Biochemist: The target is uroporphyrin-III C-methyltransferase: MDDYQLNMKRVYEKPEKEDGYRILVDRIWPRGVSKDKAAINEWAKEITPTSTIRKEFDHQPQKFEWFKQAYWTELTDNPRLEPFLIHVFEQLEQTPVTFVYAAKDEEFNHVVVLMDYIKTIKAT

The starting antibody Fv is: VH: EVQLVQSGAEVKKPGSSVKVSCKASGGLSFGDRISWVRQAPGQGLEWMGGIVFGLGTTNYAQKFQGRVTITADESTSTAYMELSSLRSEDTAVYYCARSRGYYIFNGFDSWGQGTLVTVSS VL: NFMLTQPHSVSESPGKTVTISCTRSSGIYYFRLYYWYQQRPGSAPTTVIYRGDERPSGVPDRFSGSIDSSSNSASLTISGLKTEDEADYYCQSFSLSNKAFVFGGGTKLTVL

Predicted starting complex, target first:
Amino acid sequence: MDDYQLNMKRVYEKPEKEDGYRILVDRIWPRGVSKDKAAINEWAKEITPTSTIRKEFDHQPQKFEWFKQAYWTELTDNPRLEPFLIHVFEQLEQTPVTFVYAAKDEEFNHVVVLMDYIKTIKAT
Amino acid sequence: EVQLVQSGAEVKKPGSSVKVSCKASGGLSFGDRISWVRQAPGQGLEWMGGIVFGLGTTNYAQKFQGRVTITADESTSTAYMELSSLRSEDTAVYYCARSRGYYIFNGFDSWGQGTLVTVSS
Amino acid sequence: NFMLTQPHSVSESPGKTVTISCTRSSGIYYFRLYYWYQQRPGSAPTTVIYRGDERPSGVPDRFSGSIDSSSNSASLTISGLKTEDEADYYCQSFSLSNKAFVFGGGTKLTVL
Repeated sequence: MDDYQLNMKRVYEKPEKEDGYRILVDRIWPRGVSKDKAAINEWAKEITPTSTIRKEFDHQPQKFEWFKQAYWTELTDNPRLEPFLIHVFEQLEQTPVTFVYAAKDEEFNHVVVLMDYIKTIKAT
Repeated sequence: EVQLVQSGAEVKKPGSSVKVSCKASGGLSFGDRISWVRQAPGQGLEWMGGIVFGLGTTNYAQKFQGRVTITADESTSTAYMELSSLRSEDTAVYYCARSRGYYIFNGFDSWGQGTLVTVSS
Repeated sequence: NFMLTQPHSVSESPGKTVTISCTRSSGIYYFRLYYWYQQRPGSAPTTVIYRGDERPSGVPDRFSGSIDSSSNSASLTISGLKTEDEADYYCQSFSLSNKAFVFGGGTKLTVL
């Protein structure tokens, strides 16, 4: 692989140097975490799921396949997505990038969906 | 495994409309997409638009916006493409093609046999 | 918006190797959204390469795809050419901003 790695990490875990460029990918600021402690380099709320599909999903694993498709549709229709992805890939030429999020469920969340989207379309 | 079977050849007059069907004999899964691609005689392939099965969301190439309508009947796993205000340069073979899965950007894994539409006065 | 440029025709002898290029007209393209279709005369297209380098089931391993982001291009390589490989070959990509597929102009492969 030609570049650094793209990772995901909960915002409540300790920031590490290996995280590199830290991008918060939640729509609202995480509860109980100050800006200093979160060590966020960028807040990318514009590419996060809308409240409509978040409320319908309501963290229910049985709705995850529906949520995945709903969020992929929103991403595809979002004019901010392509510039965001190009920005992320440019950062990966220079440093690791870590998507940071608050969701408790590390398996059934929007960041897993976003990571899969990126892995599907990125050239190797 | 899916087979896409299209309706038969049509001869049309300028100014009329044509509606071509595309039936997925193995069925379609929620989120699969049917696109329409045309090929004028001796020319290359040209994407016209598509529809998401189950959601009904459509998108169209700018060139055909306003003249093409793509629909689906979920109970029969059949997509339709209607092209209006036909001109002689619309003479072409019209193909349907399937993209599998949730991504709009996925290319085609199955193609219909094609439908010749001839527009002549 | 962008265009995909392919050579108009290529020819090569049975048993040899041919490479067909597909060059994107503008911008560095970081994505693997390239597809290749084979169309024999009088027939519908069939898919030979998916997402830059994946072969669908039933496609011989002598068909391979690659992407060169530095030259803004994708390539289809056919080794061990057979007479049945004589066909038109189309590359395709997707425009995320326009939500639209874009085809190359096609390449006529002659096996002589």

Structural biologist: All structures and outcomes here come from computational prediction, not from measurement.

Biochemist: Numbering each chain sequentially, with target residues unprefixed, what does H:Y103->V + H:N106->F do?

Structural biologist: The starting design has no reliable placement, so the old contacts are unknown. The variant greatly outperforms it in silico and becomes the baseline. H:F106 rests against T76, Y117 and I121, while H:V103 only grazes W72. The phenyl ring plausibly supplies a hydrophobic anchor, though either edit could contribute.

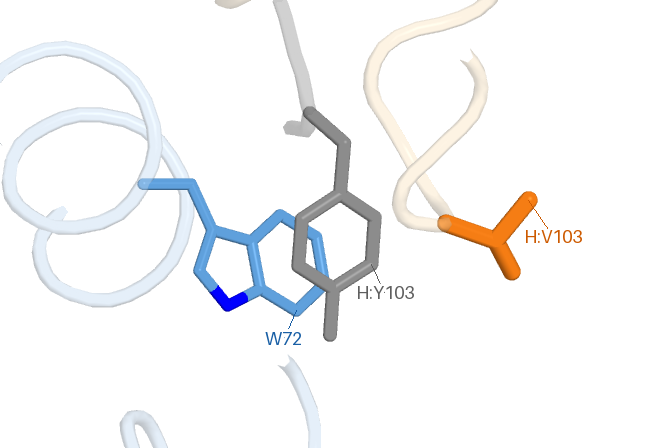
H:Y103->V near W72, with the old binder overlaid on the new pose: old side chain gray, new orange, target residues blue. Here and below, any dashes link polar atoms that lie close in one sampled model; a bond that most other predictions lack is treated as absent in the text.

Biochemist: What about H:N59->V + H:F106->E?

Structural biologist: H:N59 brushes D77, and H:F106 covers T76, Y117 and I121. This pair is predicted to impair binding severely. Neither replacement holds a contact, and H:I104 shifts from W72, Y117 and T120 to T76. A carboxylate probably suits that largely nonpolar patch poorly.

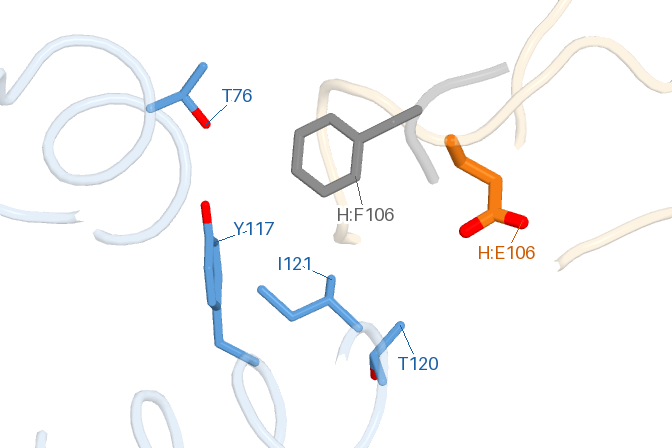
H:F106->E beside T76, Y117, T120 and I121.

Biochemist: And L:Y29->K + L:F31->I?

Structural biologist: L:Y29 has no stable contact; L:F31 lies against L85, F89 and I121. The variant outperforms the baseline in silico, and both edits stay. Both new residues skim F89, with L:I31 also grazing I121, K122 and A123. L:Y30 leaves I86 and F89, L:I28 settles against E82 and L85, and H:Y102 gains a backbone hydrogen bond to Q69. The benefit may come from this rearrangement.

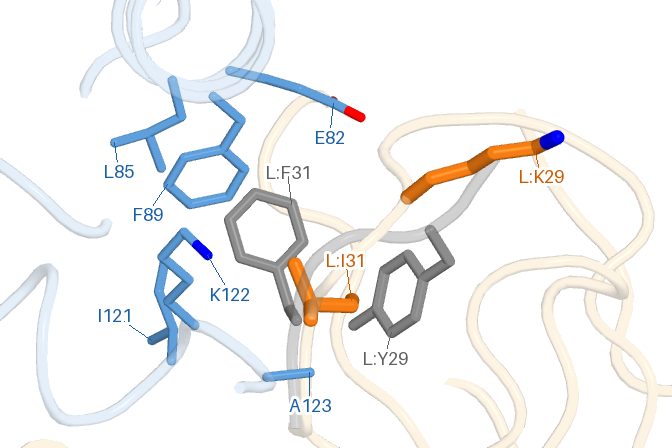
L:Y29->K + L:F31->I with E82, L85, F89, I121, K122 and A123.

Biochemist: How does H:N59->Y + L:L96->Y fare?

Structural biologist: H:N59 lightly touches D77, and L:L96 sits against E82. Predicted binding is essentially unchanged, so the baseline stands. H:Y59 hydrogen-bonds to D77, and L:Y96 spreads across T76, L81, E82, L85 and Y117, hydrogen-bonding to the last. However, L:S97 loses its backbone hydrogen bond to E82, which may offset the gains.

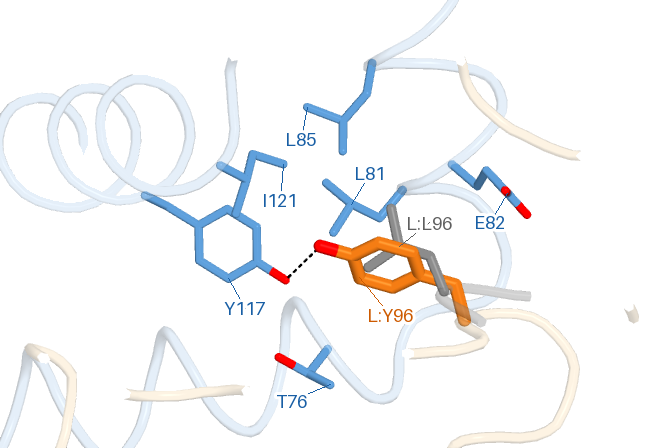
L:L96->Y among T76, L81, E82, L85, Y117 and I121.

Biochemist: What happens with H:Y102->S + L:L96->D?

Structural biologist: H:Y102 contacts K68, hydrogen-bonds to D116 and has that backbone bond to Q69; L:L96 meets E82. In silico, the variant underperforms badly, and it cannot be placed reliably. Losing the aromatic ring or putting an acid near E82 could each be responsible.

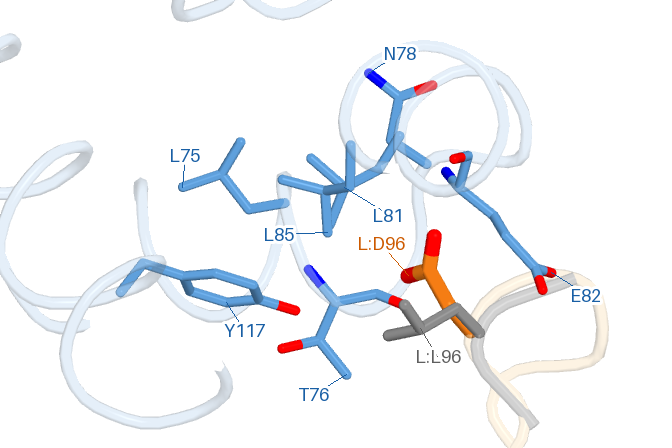
L:L96->D overlaid on the baseline pose, near T76, L81, E82, L85 and Y117.

Biochemist: And L:R51->N + L:S97->D?

Structural biologist: L:R51 leans on T120, and L:S97 makes its backbone hydrogen bond to E82. The combination is predicted to impair binding. L:N51 loses hold of T120, while L:D97 keeps the bond but brings negative charge close to E82. Repulsion and lost packing may both matter.

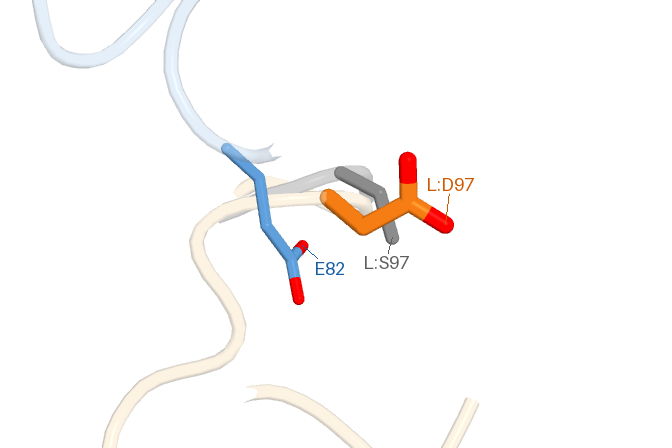
L:S97->D next to E82.

Biochemist: What comes of H:L55->V + L:G27->S?

Structural biologist: H:L55 nestles against A70 and T73; L:G27 just reaches E82. The variant underperforms by a wide margin in silico, with no dependable pose. Valine may be too short, or the light-chain loop may need glycine's flexibility.

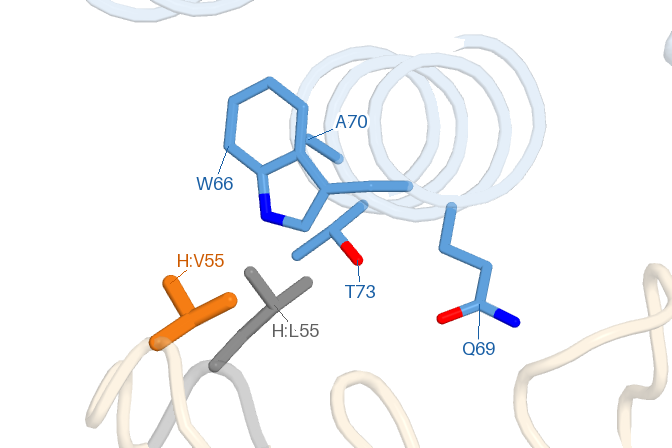
H:L55->V with W66, Q69, A70 and T73.

Biochemist: How about H:R33->I + L:G27->M?

Structural biologist: H:R33 grazes T76, as L:G27 does E82. This is predicted to impair binding sharply, and the placement is again uncertain. Such faint contacts don't explain the drop. Replacing L:G27 is common to both variants, but neither isolates it.

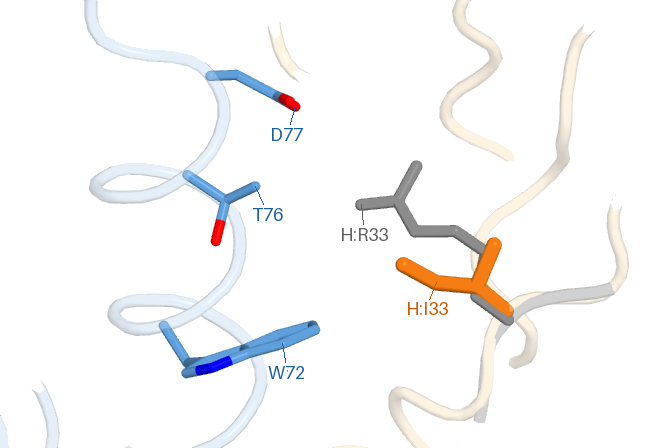
H:R33->I overlaid on the baseline pose, near W72, T76 and D77.

Biochemist: What does L:Y30->G + L:K99->N do?

Structural biologist: L:Y30 contacts and hydrogen-bonds to E93, and its backbone bonds to that of A123. L:K99 lies against D77. The pair is predicted to improve binding greatly and joins the baseline. L:G30 merely brushes K122, while L:N99 meets T76 and hydrogen-bonds to D77. H:Y102 gains a hydrogen bond to E65 and packing with Q69, and L:L96 reaches I121. The short amide may fit better than lysine, and glycine may let the loops resettle.

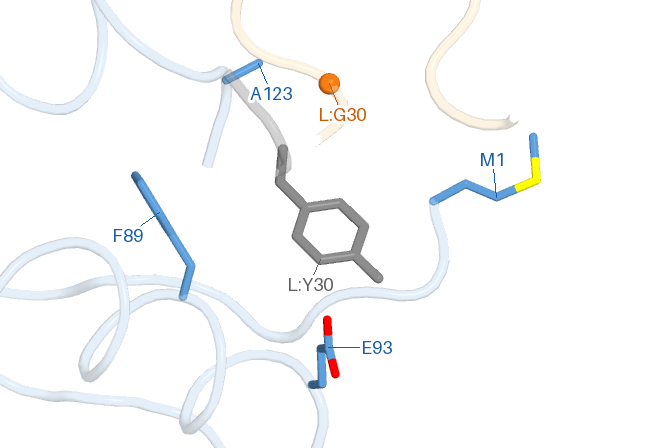
L:Y30->G with M1, F89, E93 and A123.

Biochemist: And H:G31->K + L:N99->R?

Structural biologist: H:G31 skims Q69, and L:N99 holds T76 and D77. The variant markedly underperforms in silico. L:R99 forms a salt bridge with D77 but leaves T76, and H:K31 only grazes Q69 and T73. H:F30 loses W66 and Q69, and H:T57 loses T73. The longer side chains may displace neighboring loops, outweighing the charge pairing.

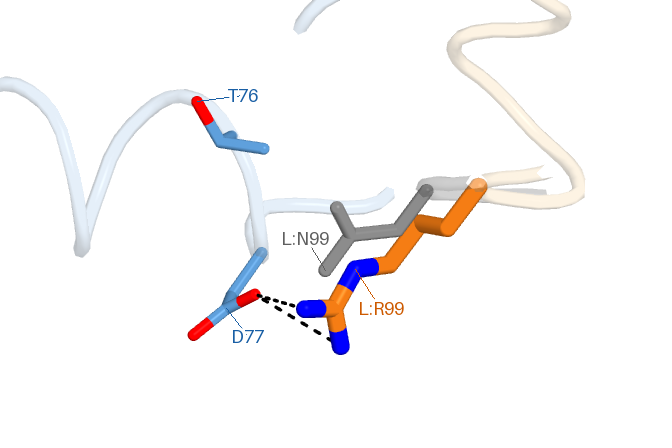
L:N99->R beside T76 and D77.

Biochemist: What about H:F30->N + L:N99->L?

Structural biologist: H:F30 rests on W66 and Q69, and L:N99 on T76 and D77. Together the edits are predicted to impair binding heavily. H:N30 retains only a faint touch on Q69, L:L99 meets D77 without a hydrogen bond, and H:T57 loses T73. Both the ring and the amide were probably useful.

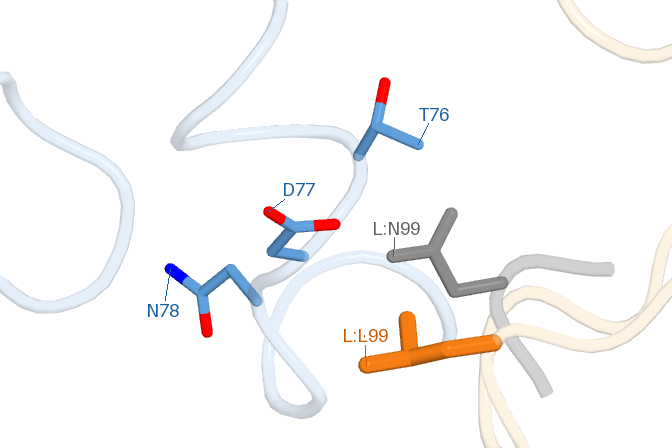
L:N99->L with T76, D77 and N78.

Biochemist: How does H:F105->P + L:I28->N compare?

Structural biologist: H:F105 sits against W72 and T76, and L:I28 against I86 and F89. In silico, this strongly underperforms the baseline. H:P105 contacts W72 and T120, L:N28 keeps only I86, and H:Y102 trades its E65 hydrogen bond for contact with D116. Reduced hydrophobic coverage is a likely cost, and proline may also distort the loop.

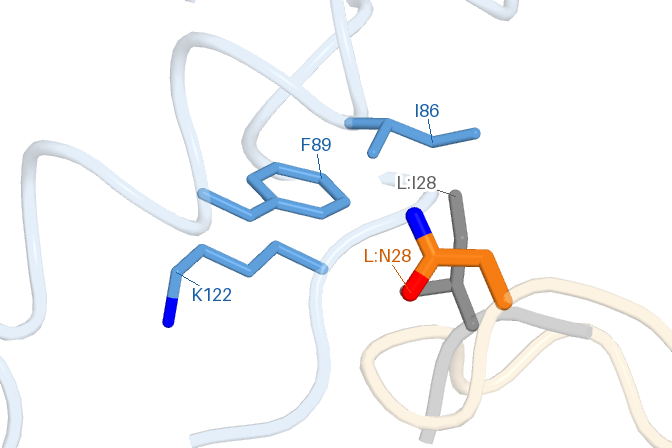
L:I28->N near I86, F89 and K122.

Biochemist: What happens with H:F106->D + L:K29->Y?

Structural biologist: H:F106 now covers Y117, T120 and I121, and L:K29 has a backbone hydrogen bond to K122. The variant is predicted to impair binding severely. H:D106 holds no contact, and L:Y29 just brushes F89. H:Y102 also loses its bond to E65, H:F105 leaves T76, and L:I31 leaves I121, suggesting wider loosening.

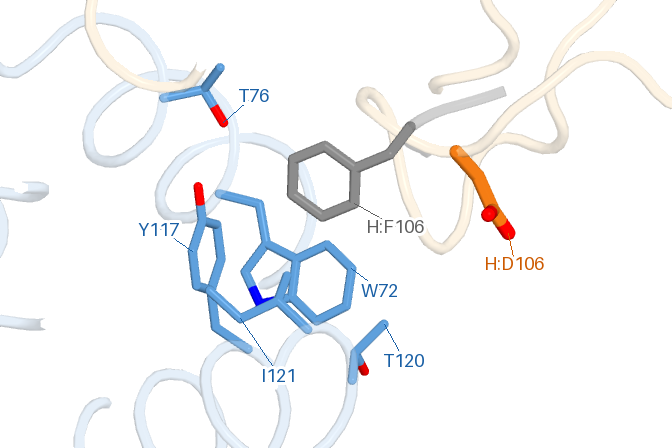
H:F106->D with W72, T76, Y117, T120 and I121.

Biochemist: And H:F106->V + L:K29->Y?

Structural biologist: The old contacts are the same. This variant also underperforms greatly in silico, and yields no trustworthy pose. A small hydrophobic residue may be insufficient at H:106, although the accompanying edit clouds that reading.

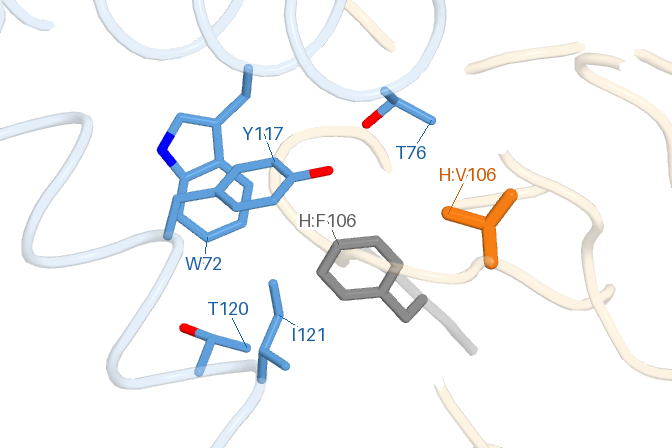
H:F106->V with W72, T76, Y117, T120 and I121.

Biochemist: What about H:F106->N + L:K29->Y?

Structural biologist: From those same contacts, both positions revert to their starting residues, which is predicted to impair binding substantially. H:N106 has no lasting contact, L:Y29 skims F89, and H:F105 moves from T76 to Y117 and I121. That patch seems to favor an aromatic ring, but L:K29->Y could share the blame wherever it appears.

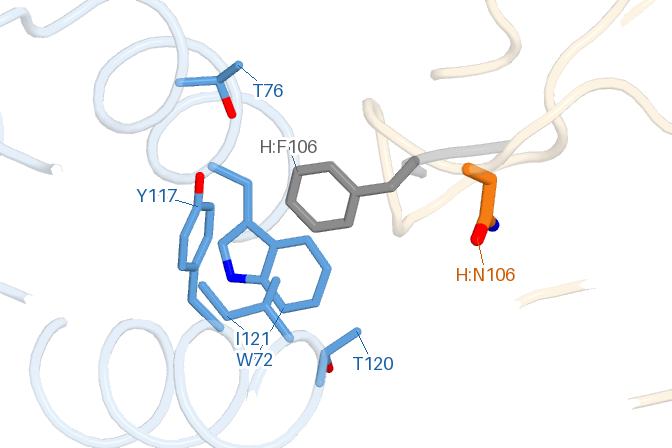
H:F106->N with W72, T76, Y117, T120 and I121.

Biochemist: How does H:I104->P + L:I28->N fare?

Structural biologist: H:I104 has no stable contact in this baseline, while L:I28 lies against I86 and F89. The variant underperforms in silico. H:P104 reaches W72 and Y117, and H:G101 gains a backbone hydrogen bond to Q69. But L:N28 loses F89, and H:Y102 gives up its E65 bond and its packing with K68 and Q69. Those losses apparently outweigh the gains.

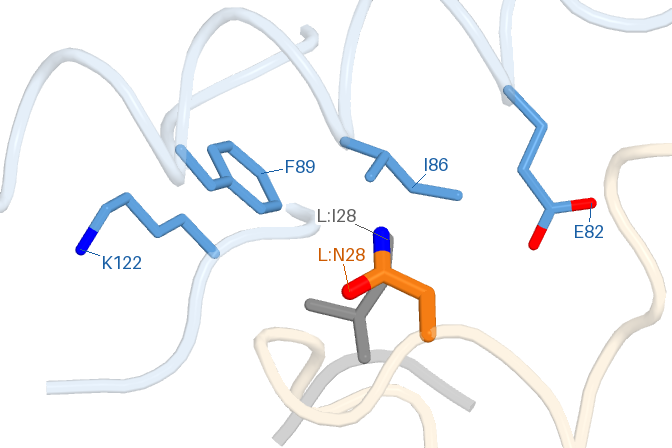
L:I28->N near E82, I86, F89 and K122.

Biochemist: Which design is best overall?

Structural biologist: The one carrying H:Y103->V + H:N106->F + L:Y29->K + L:Y30->G + L:F31->I + L:K99->N. It far outperforms the start in silico, with a confidently predicted interface: VH: EVQLVQSGAEVKKPGSSVKVSCKASGGLSFGDRISWVRQAPGQGLEWMGGIVFGLGTTNYAQKFQGRVTITADESTSTAYMELSSLRSEDTAVYYCARSRGYVIFFGFDSWGQGTLVTVSS VL: NFMLTQPHSVSESPGKTVTISCTRSSGIKGIRLYYWYQQRPGSAPTTVIYRGDERPSGVPDRFSGSIDSSSNSASLTISGLKTEDEADYYCQSFSLSNNAFVFGGGTKLTVL

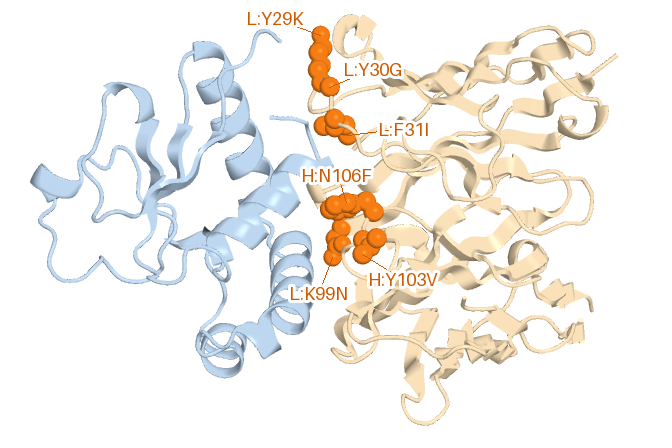
The final complex, with the target pale blue, the binder pale orange and side chains that differ from the start as orange spheres.

Biochemist: So what does this target want from a binder?

Structural biologist: The predictions favor hydrophobic coverage of its helices. That means aromatic rings at H:106 against Y117, T120 and I121, at H:105 against W72 and T76, and at H:30 against W66 and Q69. Aliphatic side chains suit H:55, against A70 and T73, and L:28, against I86 and F89.

They also favor well-fitted hydrogen bonds: tyrosine at H:102 for E65 and Q69, compact asparagine at L:99 for D77, and backbone bonds linking L:S97 to E82, L:K29 to K122 and L:R32 to I121. Glycine may help at L:27 and L:30.

They disfavor acids near E82, small or polar residues at H:106, asparagine at L:28, and extra contacts gained at the expense of existing ones. Because the edits come in pairs, each single-position preference remains an inference.